Fitting an antibody to a mixed hydrophobic and charged surface

A surface that sets exposed hydrophobic side chains among acidic and basic ones poses a double problem. A binder must cover the nonpolar part closely, yet any charge it strips of water needs a new partner. The target here, a PAS domain-containing protein from Dietzia timorensis, offers such a surface along a helix and its neighboring loops and strands. The binder is an antibody Fv, with its heavy and light chains each numbered sequentially.

Target sequence: MPMVVFNHQGVIIDVNDAFADVLGRLRGDLLGIPGRDLGFVNVESKLDDALLWLFAGVTESLSVCCQLTSGEGLPVWTEMHMSVSIGRDHSEVLAIVQDRTDEMWDSGSSRDFGS

Starting design: VH: EVQLQESGPSLVKPSQTLSLTCSVTGDSITSWNWSWIRKFPGNKLEYMGYIEPSGSTSYHPSLKSRISITRDTSKNQYYLQLNSVTTEDTATYYCASQRDGVWGAGTTVTVSS VL: DIVLTQSPATLSVTPGDSVSLSCRASQSIGGVLHWYQQKSHESPRLLIKYASTLESGIPSRFSGSGSGTDFTLSINSVETEDFGMYFCQQMYRLRFTFGGGTKLEIK

Co-folded model of the target and the binder:
Amino acid sequence: MPMVVFNHQGVIIDVNDAFADVLGRLRGDLLGIPGRDLGFVNVESKLDDALLWLFAGVTESLSVCCQLTSGEGLPVWTEMHMSVSIGRDHSEVLAIVQDRTDEMWDSGSSRDFGS
Amino acid sequence: EVQLQESGPSLVKPSQTLSLTCSVTGDSITSWNWSWIRKFPGNKLEYMGYIEPSGSTSYHPSLKSRISITRDTSKNQYYLQLNSVTTEDTATYYCASQRDGVWGAGTTVTVSS
Amino acid sequence: DIVLTQSPATLSVTPGDSVSLSCRASQSIGGVLHWYQQKSHESPRLLIKYASTLESGIPSRFSGSGSGTDFTLSINSVETEDFGMYFCQQMYRLRFTFGGGTKLEIK
């Protein structure tokens, strides 16, 4: 099950191998970067807005569809199920990530996963 | 740039159902949460409810028994239905984006015999 | 459940004055407070988000401060286009409420 953890600043502090495989990227290349740098479309990032909502206390959980960027620069359509958790003394966000790319291509039309 | 516009009747009789449409351009109604808000005479604002990307809804507790928010994703529209209206439901109704804080122009609905 | 109390209800000023509008929450909402302006016959316009972040396109004479329960909207040197209603809004844990508003009017 692909998973990624963000700190209060929206920076990736942990990933599992399943998530690294979804993006075709090395774990060491993902650690320490802002979550917004995962986005395929740089003009607008739903992930950054989702993290803002979760850390600001608007909600404790949120599901969003995000278009991420693979190691080859290709779009990866994901559904991210995000929740606030208490780490040691700080809030963290855990995201469970579902790769929906095949469902986007198989439909032959744009799905309402968000942009 | 996101834009919202309300449409529907301006006059509804007591005990009838108020039905409004919000037409959205510049963003998908499945990308985030979308809201209905109303402003009463005397400038009091009430948050009525919202619809999530999944289609799930959340409603103000005082309205929960008579409110429904639905959508048609192919038209990029979402809807308010308020059952069993009374004169106390006379207000200006707004649709709004939760993400961007952008509101429609509003539509005034009078509930009167 | 979370009550927002705005004060004063009406504020009469001369253009060029600097003013502060208060919004108080009945319990802590962290920084999840937004300020809207509504002029006659217009829809509300977002001014400040998350207590202190100025929305794009809003003049820098507007500023916001506060956290927890006490919040302030400040207007440095009021201009004639600033007259109208001001509402605070919170969305802590998706429980949305509005303040009663402050009417900013010409003296």
């Amino acid at each position: 099950m692909p998973m990624v953890v963000f700190n209060h600043q929206g920076v990736i502090i942990d990933v599992n191998d399943a998530f690294a495989d979804v993006l075709g990227r090395l774990r060491g290349d993902l650690l320490g970067i802002p979550g917004r740098d995962l986005g395929f479309v740089n003009v607008e990032s739903k992930l950054d807005d989702a993290l803002l909502w979760l850390f600001a206390g608007v909600t404790e959980s949120l599901s969003v569809c995000c278009q991420l960027t693979s190691g080859e620069g290709l779009p990866v359509w994901t559904e991210m199920h995000m929740s606030v958790s208490i780490g040691r003394d700080h809030s963290e966000v855990l995201a469970i990530v579902q790769d929906r790319t095949d469902e986007m291509w198989d439909s032959g039309s744009s799905r309402d996963f968000g942009s | 740039e996101v834009q919202l516009q309300e449409s529907g009747p301006s006059l509804v009789k007591p005990s009838q159902t108020l039905s409004l449409t919000c037409s959205v351009t510049g963003d998908s109604i499945t990308s985030w949460n979308w809201s209905w808000i109303r402003k009463f005479p005397g400038n009091k604002l009430e948050y009525m409810g919202y619809i999530e990307p999944s289609g799930s809804t959340s409603y103000h507790p005082s309205l929960k028994s008579r409110i429904s928010i639905t959508r048609d994703t192919s038209k990029n529209q979402y809807y308010l239905q308020l059952n069993s209206v009374t004169t106390e439901d006379t207000a200006t109704y707004y649709c709004a984006s939760q993400r961007d804080g952008v509101w429609g122009a509003g539509t005034t609905v009078t509930v009167s015999s | 459940d979370i009550v927002l109390t705005q004060s004063p209800a009406t504020l009469s000023v001369t253009p060029g004055d600097s003013v502060s509008l208060s919004c108080r929450a009945s319990q802590s909402i962290g920084g999840v407070l937004h300020w809207y302006q509504q002029k006659s016959h217009e829809s509300p316009r977002l001014l400040i988000k998350y207590a202190s972040t100025l929305e794009s396109g809003i003049p820098s004479r507007f500023s916001g401060s506060g956290s927890g329960t006490d919040f302030t909207l400040s207007i440095n040197s009021v201009e004639t286009e600033d007259f109208g209603m001001y509402f605070c809004q919170q969305m802590y844990r998706l429980r949305f409420t509005f303040g009663g508003g402050t009417k900013l009017e010409i003296k």

All structures and changes in binding described here come from computation, and none has been checked by experiment.

In the starting model, heavy Trp32, heavy Gln98 and light Tyr50, Met91 and Leu94 surround target Trp53. Heavy Arg99 pairs with target Glu44 and Asp49, while the third light-chain loop follows the target from Gly57 to Glu60. Each candidate is compared with the parent, the best design up to that point.

The first candidate combines heavy Thr30→Arg with heavy Asn33→Gly, and its predicted affinity is lower. Thr30 had no consistent partner, whereas the arginine forms a salt bridge with target Glu79 but also approaches the like charge of target Arg100. Glycine gives up the faint contact of Asn33 with target Trp53. The antibody shifts, gaining contacts at target Ser63 and Cys65 while light Leu94 leaves Trp53. The new contacts apparently fail to repay that loss, though neither swap can be blamed alone.

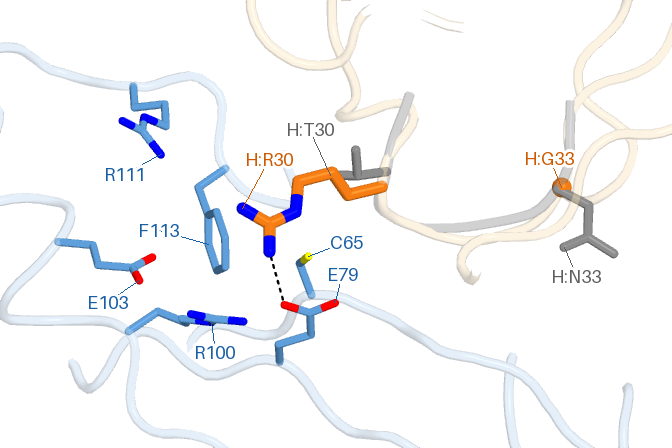
Heavy Thr30→Arg and Asn33→Gly near target Cys65, Glu79 and Arg100, with the old binder laid onto the new pose, old side chains gray, new ones orange and target residues blue. Dashes in these pictures mark polar contacts in a single prediction; the text follows the consensus of the predictions, so the two can differ.

Heavy Arg99→Gly is expected to reduce affinity greatly. The arginine forms salt bridges with target Glu44 and Asp49, despite the nearby positive charge of target Lys46. Glycine has no side chain to reach either acid, and the complex can no longer be modelled reliably. This suggests that the charge pairing helps anchor the antibody.

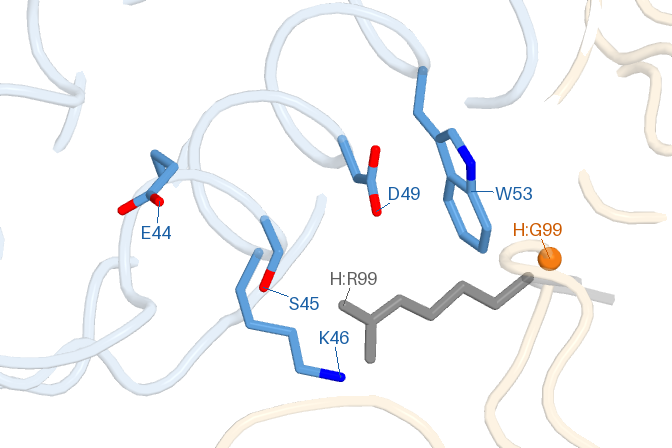
Heavy Arg99→Gly with target Glu44, Lys46 and Asp49.

With light Tyr92→Lys, predicted affinity decreases sharply. The tyrosine rests against target Gly57, but lysine only grazes Gly57 and Val58, and light Leu94 loses its packing against that valine. A glycine leaves the backbone exposed, and a flat ring probably covers it better than a flexible, charged chain can.

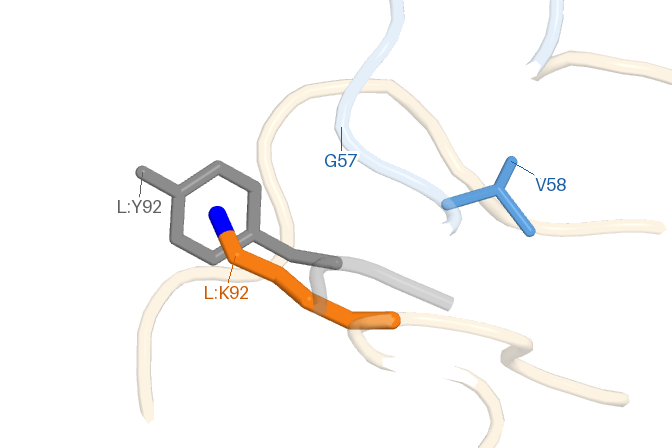
Light Tyr92→Lys with target Gly57 and Val58.

Predicted affinity is also much lower for heavy Ser31→Arg. The small serine just brushes target Lys46, and with arginine no dependable binding arrangement emerges. Placing a long cation beside a lysine plausibly causes repulsion, perhaps along with crowding.

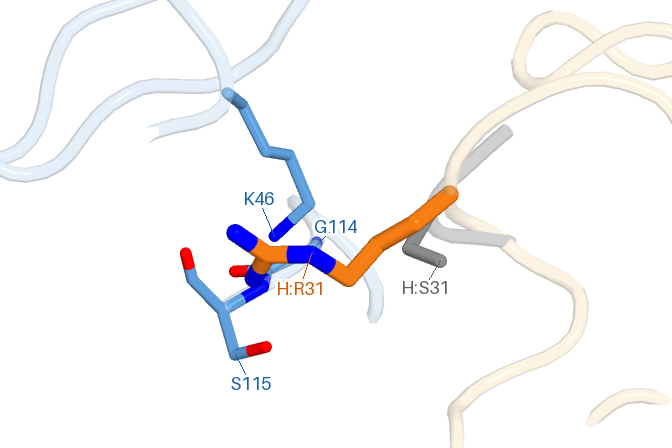
Heavy Ser31→Arg near target Lys46, with the variant laid onto the parent's pose.

Together, heavy Trp32→Ile and light Tyr50→Ile cause a large decrease in predicted affinity. The tryptophan spans target Lys46, Asp49, Ala50, Trp53, Leu62 and Val64. The tyrosine lies against target Leu52 and Ala56 and hydrogen bonds to Trp53. Isoleucine is hydrophobic but offers neither a broad ring nor a hydrogen-bonding side chain. The candidate's placement is uncertain, and the two effects cannot be separated.

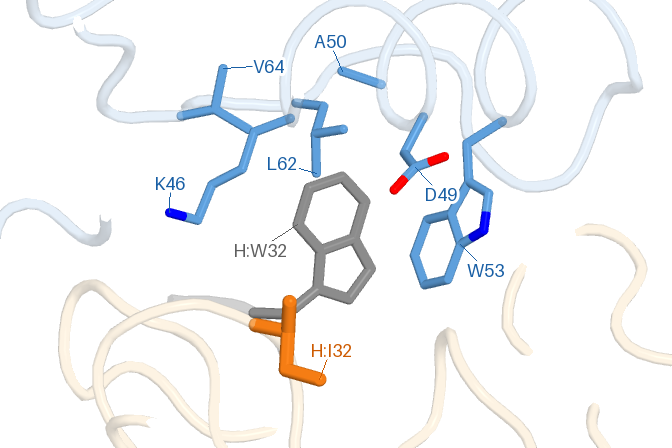
Heavy Trp32→Ile among target Lys46, Trp53, Leu62 and Val64, with the variant laid onto the parent's pose.

Pairing heavy Ser31→Phe with heavy Arg99→Gln is expected to reduce affinity. The antibody moves, and the phenylalanine meets target Cys65 in place of the serine's slight contact with Lys46. Glutamine packs against target Asp49 and hydrogen bonds to it, but both salt bridges are gone. A neutral donor may replace only part of what arginine supplies, although the accompanying swap clouds the comparison.

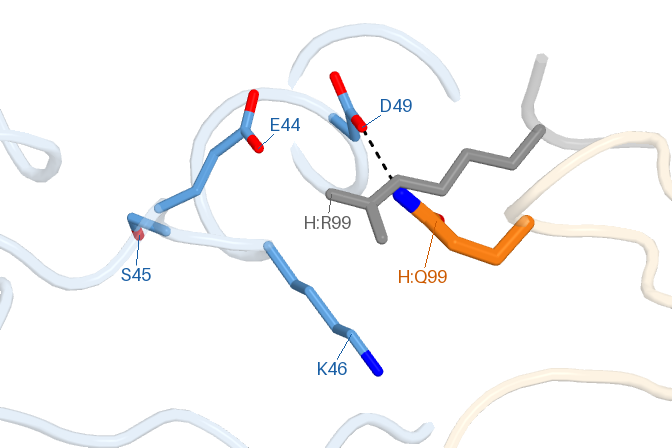
Heavy Arg99→Gln with target Glu44, Lys46 and Asp49.

The next candidate carries heavy Gln98→Leu and light Tyr92→Phe, and predicted affinity falls steeply. In the parent, the glutamine lies against target Trp53 and the tyrosine against target Gly57. Both swaps remove polar groups while keeping roughly the same bulk, yet the model finds no convincing complex. The contacts do not reveal why, or which swap matters more.

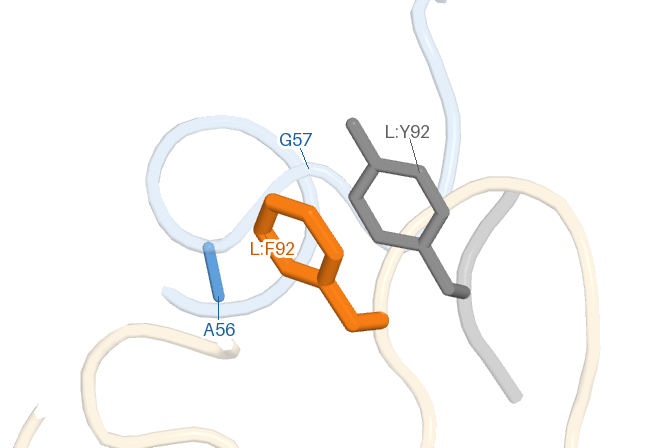
Light Tyr92→Phe beside target Ala56 and Gly57.

For heavy Ser28→Lys with light Arg93→Leu, predicted affinity is lower. Position 28 merely trades a glancing contact with target Asp112 for one with target Arg111. Leucine keeps the backbone hydrogen bonds to target Gly57 and Val58 and still touches Glu60, but cannot form the salt bridge with it. Light Tyr50 gains packing against Val58. Losing positive charge beside Glu60 may be the cost, as may adding it near Arg111.

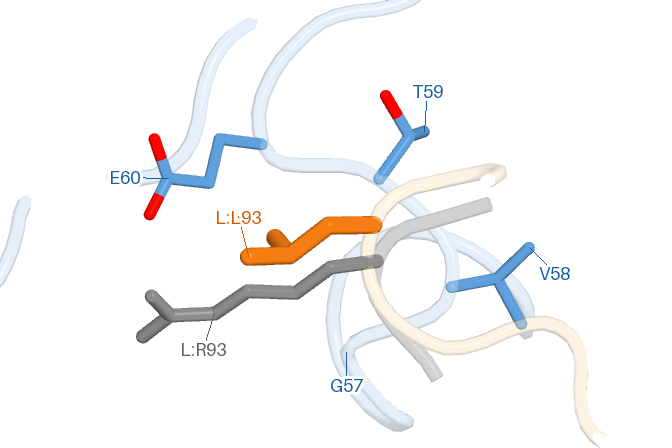
Light Arg93→Leu along target Gly57, Val58, Thr59 and Glu60.

Heavy Thr30→Ser and light Gly30→Arg together give a higher predicted affinity. Neither original residue has a lasting contact with the target. The serine now hydrogen bonds to target Asp112, and the arginine to the backbone of target Phe55. Both seem to put idle positions at the rim to use, though their separate shares are unknown. This candidate becomes the parent.

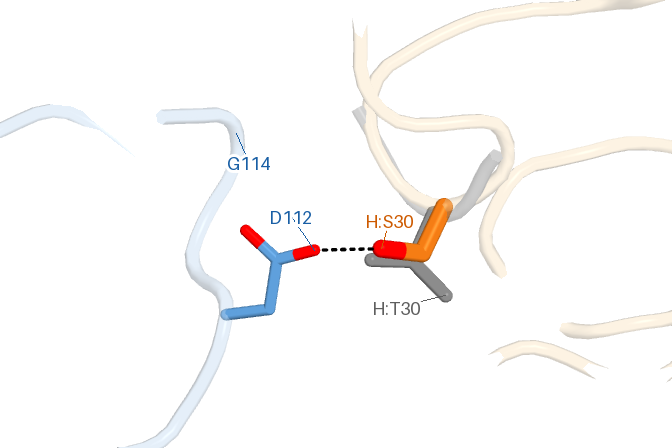
Heavy Thr30→Ser with target Asp112 and Gly114.

Light Arg93→Phe lowers predicted affinity severely. The arginine combines backbone hydrogen bonds to target Gly57 and Val58 with a salt bridge to Glu60, and the phenylalanine version cannot be placed with any certainty. A rigid, nonpolar ring is likely a poor neighbor for the carboxylate.

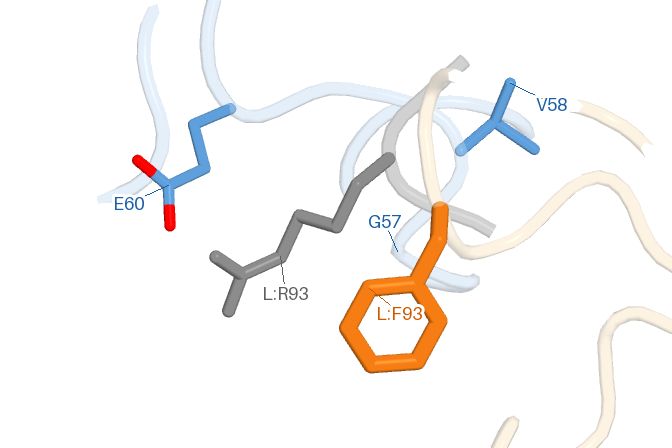
Light Arg93→Phe near target Gly57, Val58 and Glu60, with the variant laid onto the parent's pose.

Predicted affinity decreases with light Met91→Leu. Methionine touches both target Trp53 and Val58, whereas leucine keeps only the valine. The two are similarly hydrophobic, so shape is the likely difference: the unbranched methionine can extend to a ring that the shorter, branched leucine misses.

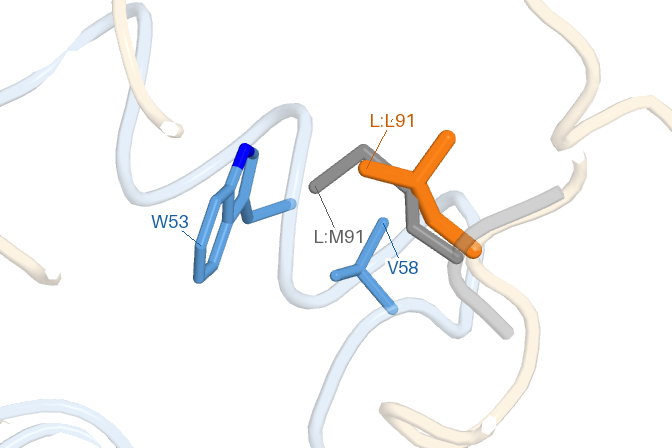
Light Met91→Leu with target Trp53 and Val58.

Heavy Gly101→Leu is expected to enhance affinity. Neither residue makes sustained contact with the target, so the effect appears indirect. Heavy Asn33 now packs against target Trp53, and heavy Arg99 against target Asp49. Replacing a flexible glycine may steady the third heavy-chain loop, though the contacts cannot establish this. The swap is carried into the new parent.

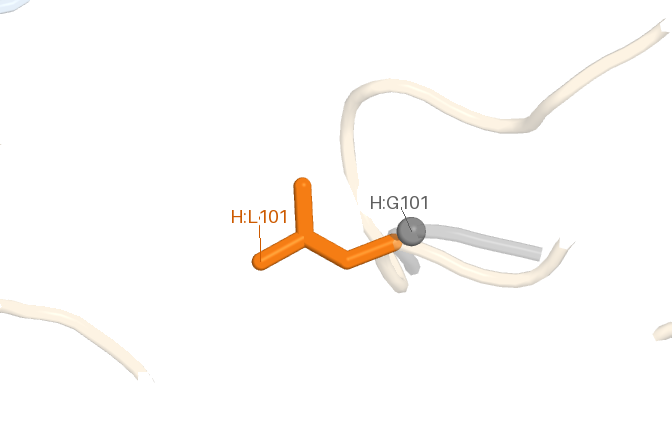
Heavy Gly101→Leu, with no target residue close enough to be drawn.

When light Val32→Met accompanies light Arg93→Met, predicted affinity is far lower. The compact valine fits against target Ala56 and Val58, where a longer chain may lack room. Methionine at 93 is flexible but has no charge to offer target Glu60. With no trustworthy model of the complex, either explanation remains possible.

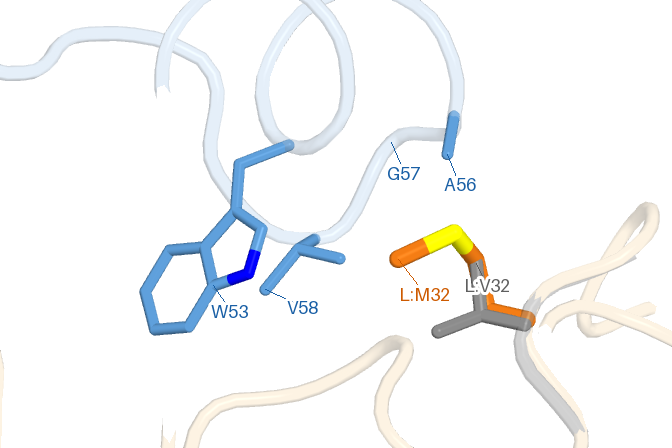
Light Val32→Met near target Ala56 and Val58, with the variant laid onto the parent's pose.

Combining heavy Ser31→Arg with light Arg93→Tyr is expected to reduce affinity drastically, and the binding geometry is left unresolved. In this parent the serine sits against target Lys46, and the arginine pairs with target Glu60. Since Ser31→Arg was very unfavorable alone in an earlier parent, the result says little about tyrosine itself.

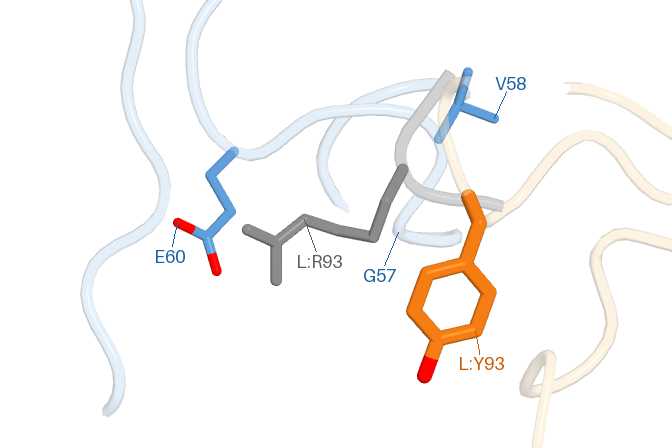
Light Arg93→Tyr near target Gly57, Val58 and Glu60, with the variant laid onto the parent's pose.

Light Tyr92→Lys is now tried on the current parent, and predicted affinity decreases, though less steeply than before. Packing against target Gly57 again gives way to marginal contact with Gly57 and Val58, and heavy Asn33 slips off target Trp53. The same direction in two backgrounds strengthens the case for tyrosine here.

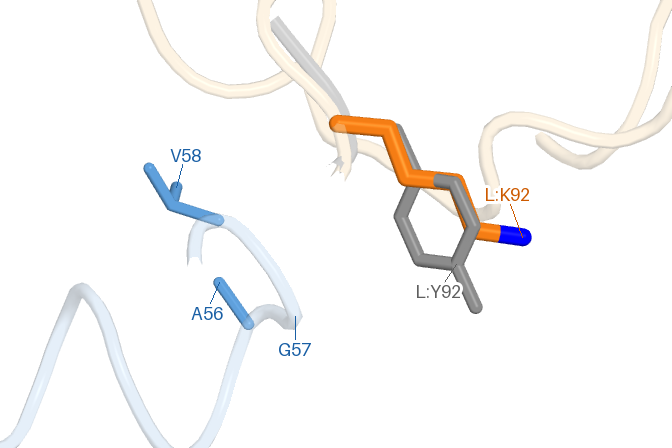
Light Tyr92→Lys with target Ala56, Gly57 and Val58.

Light Arg93→Lys leaves predicted affinity essentially unchanged. The backbone hydrogen bonds to target Gly57 and Val58 persist, while the salt bridge to Glu60 disappears, as does the packing of heavy Asn33 against target Trp53. That particular salt bridge therefore seems dispensable. Given the uncharged replacements already tried, a flexible, positive side chain near Glu60 may be enough. The parent keeps its arginine.

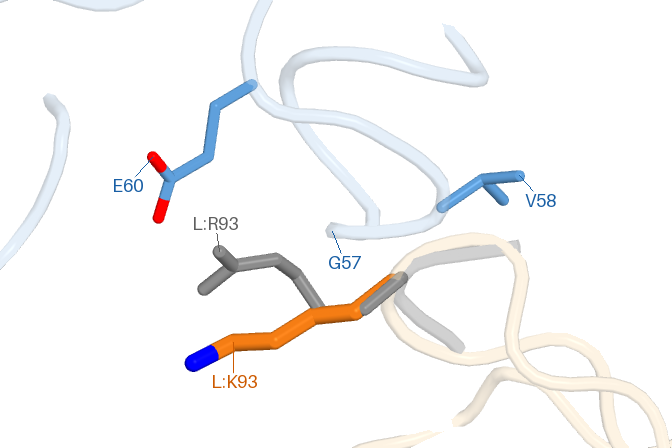
Light Arg93→Lys with target Gly57, Val58 and Glu60.

With heavy Asn33→Phe, predicted affinity increases. Asparagine reaches only target Trp53, but phenylalanine lies against both Trp53 and Leu62, and heavy Ser31 gains a hydrogen bond to target Lys46. The larger, nonpolar ring probably covers this hydrophobic patch more fully than the amide does. The swap is kept.

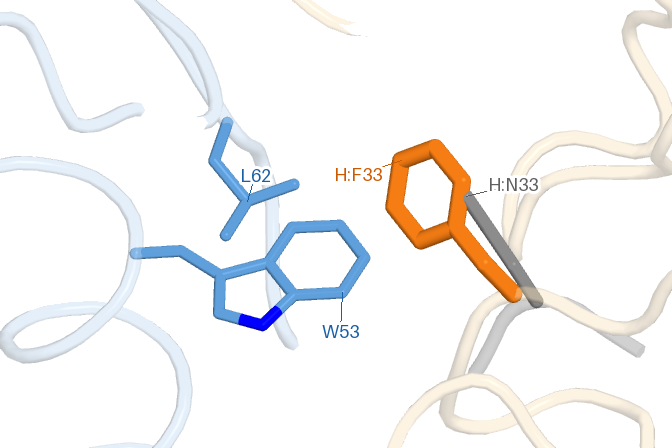
Heavy Asn33→Phe with target Trp53 and Leu62.

This candidate is the best overall, carrying heavy Thr30→Ser, Asn33→Phe and Gly101→Leu along with light Gly30→Arg. Its predicted affinity is much higher than that of the starting design, and its interface is modelled with confidence. Heavy Asp27, initially near the like charge of target Glu44, now forms a salt bridge with target Lys46, while the hydrogen bond from heavy Ser30 to target Asp112 is no longer evident.

Final design: VH: EVQLQESGPSLVKPSQTLSLTCSVTGDSISSWFWSWIRKFPGNKLEYMGYIEPSGSTSYHPSLKSRISITRDTSKNQYYLQLNSVTTEDTATYYCASQRDLVWGAGTTVTVSS VL: DIVLTQSPATLSVTPGDSVSLSCRASQSIRGVLHWYQQKSHESPRLLIKYASTLESGIPSRFSGSGSGTDFTLSINSVETEDFGMYFCQQMYRLRFTFGGGTKLEIK

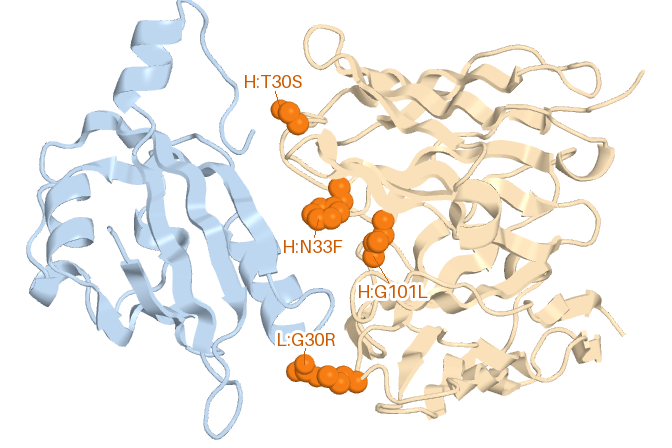
The whole final complex, with the target pale blue, the binder pale orange and side chains that differ from the start as orange spheres.

For this target, the predictions favor close packing around Trp53 and its hydrophobic neighbors. The best model supplies it through aromatic rings at heavy 32, heavy 33 and light 50, a long, unbranched methionine at light 91, and support from heavy Gln98, light Val32 and light Leu94. Tyrosine is preferred at light 92, over target Gly57. Around this core, the predictions favor arginine at heavy 99 for target Glu44 and Asp49, and arginine or lysine at light 93, whose backbone bonds to target Gly57 and Val58. A small polar residue at heavy 31 suits target Lys46. Leucine at heavy 101 appears to help indirectly, and heavy Ser30 and light Arg30 are supported as a pair.

The predictions argue against arginine at heavy 31, removing the charge at heavy 99, and phenylalanine or other uncharged residues at light 93. They also discourage trading the central aromatic rings for smaller aliphatic chains, or assuming that one hydrophobic residue can stand in for another of different shape.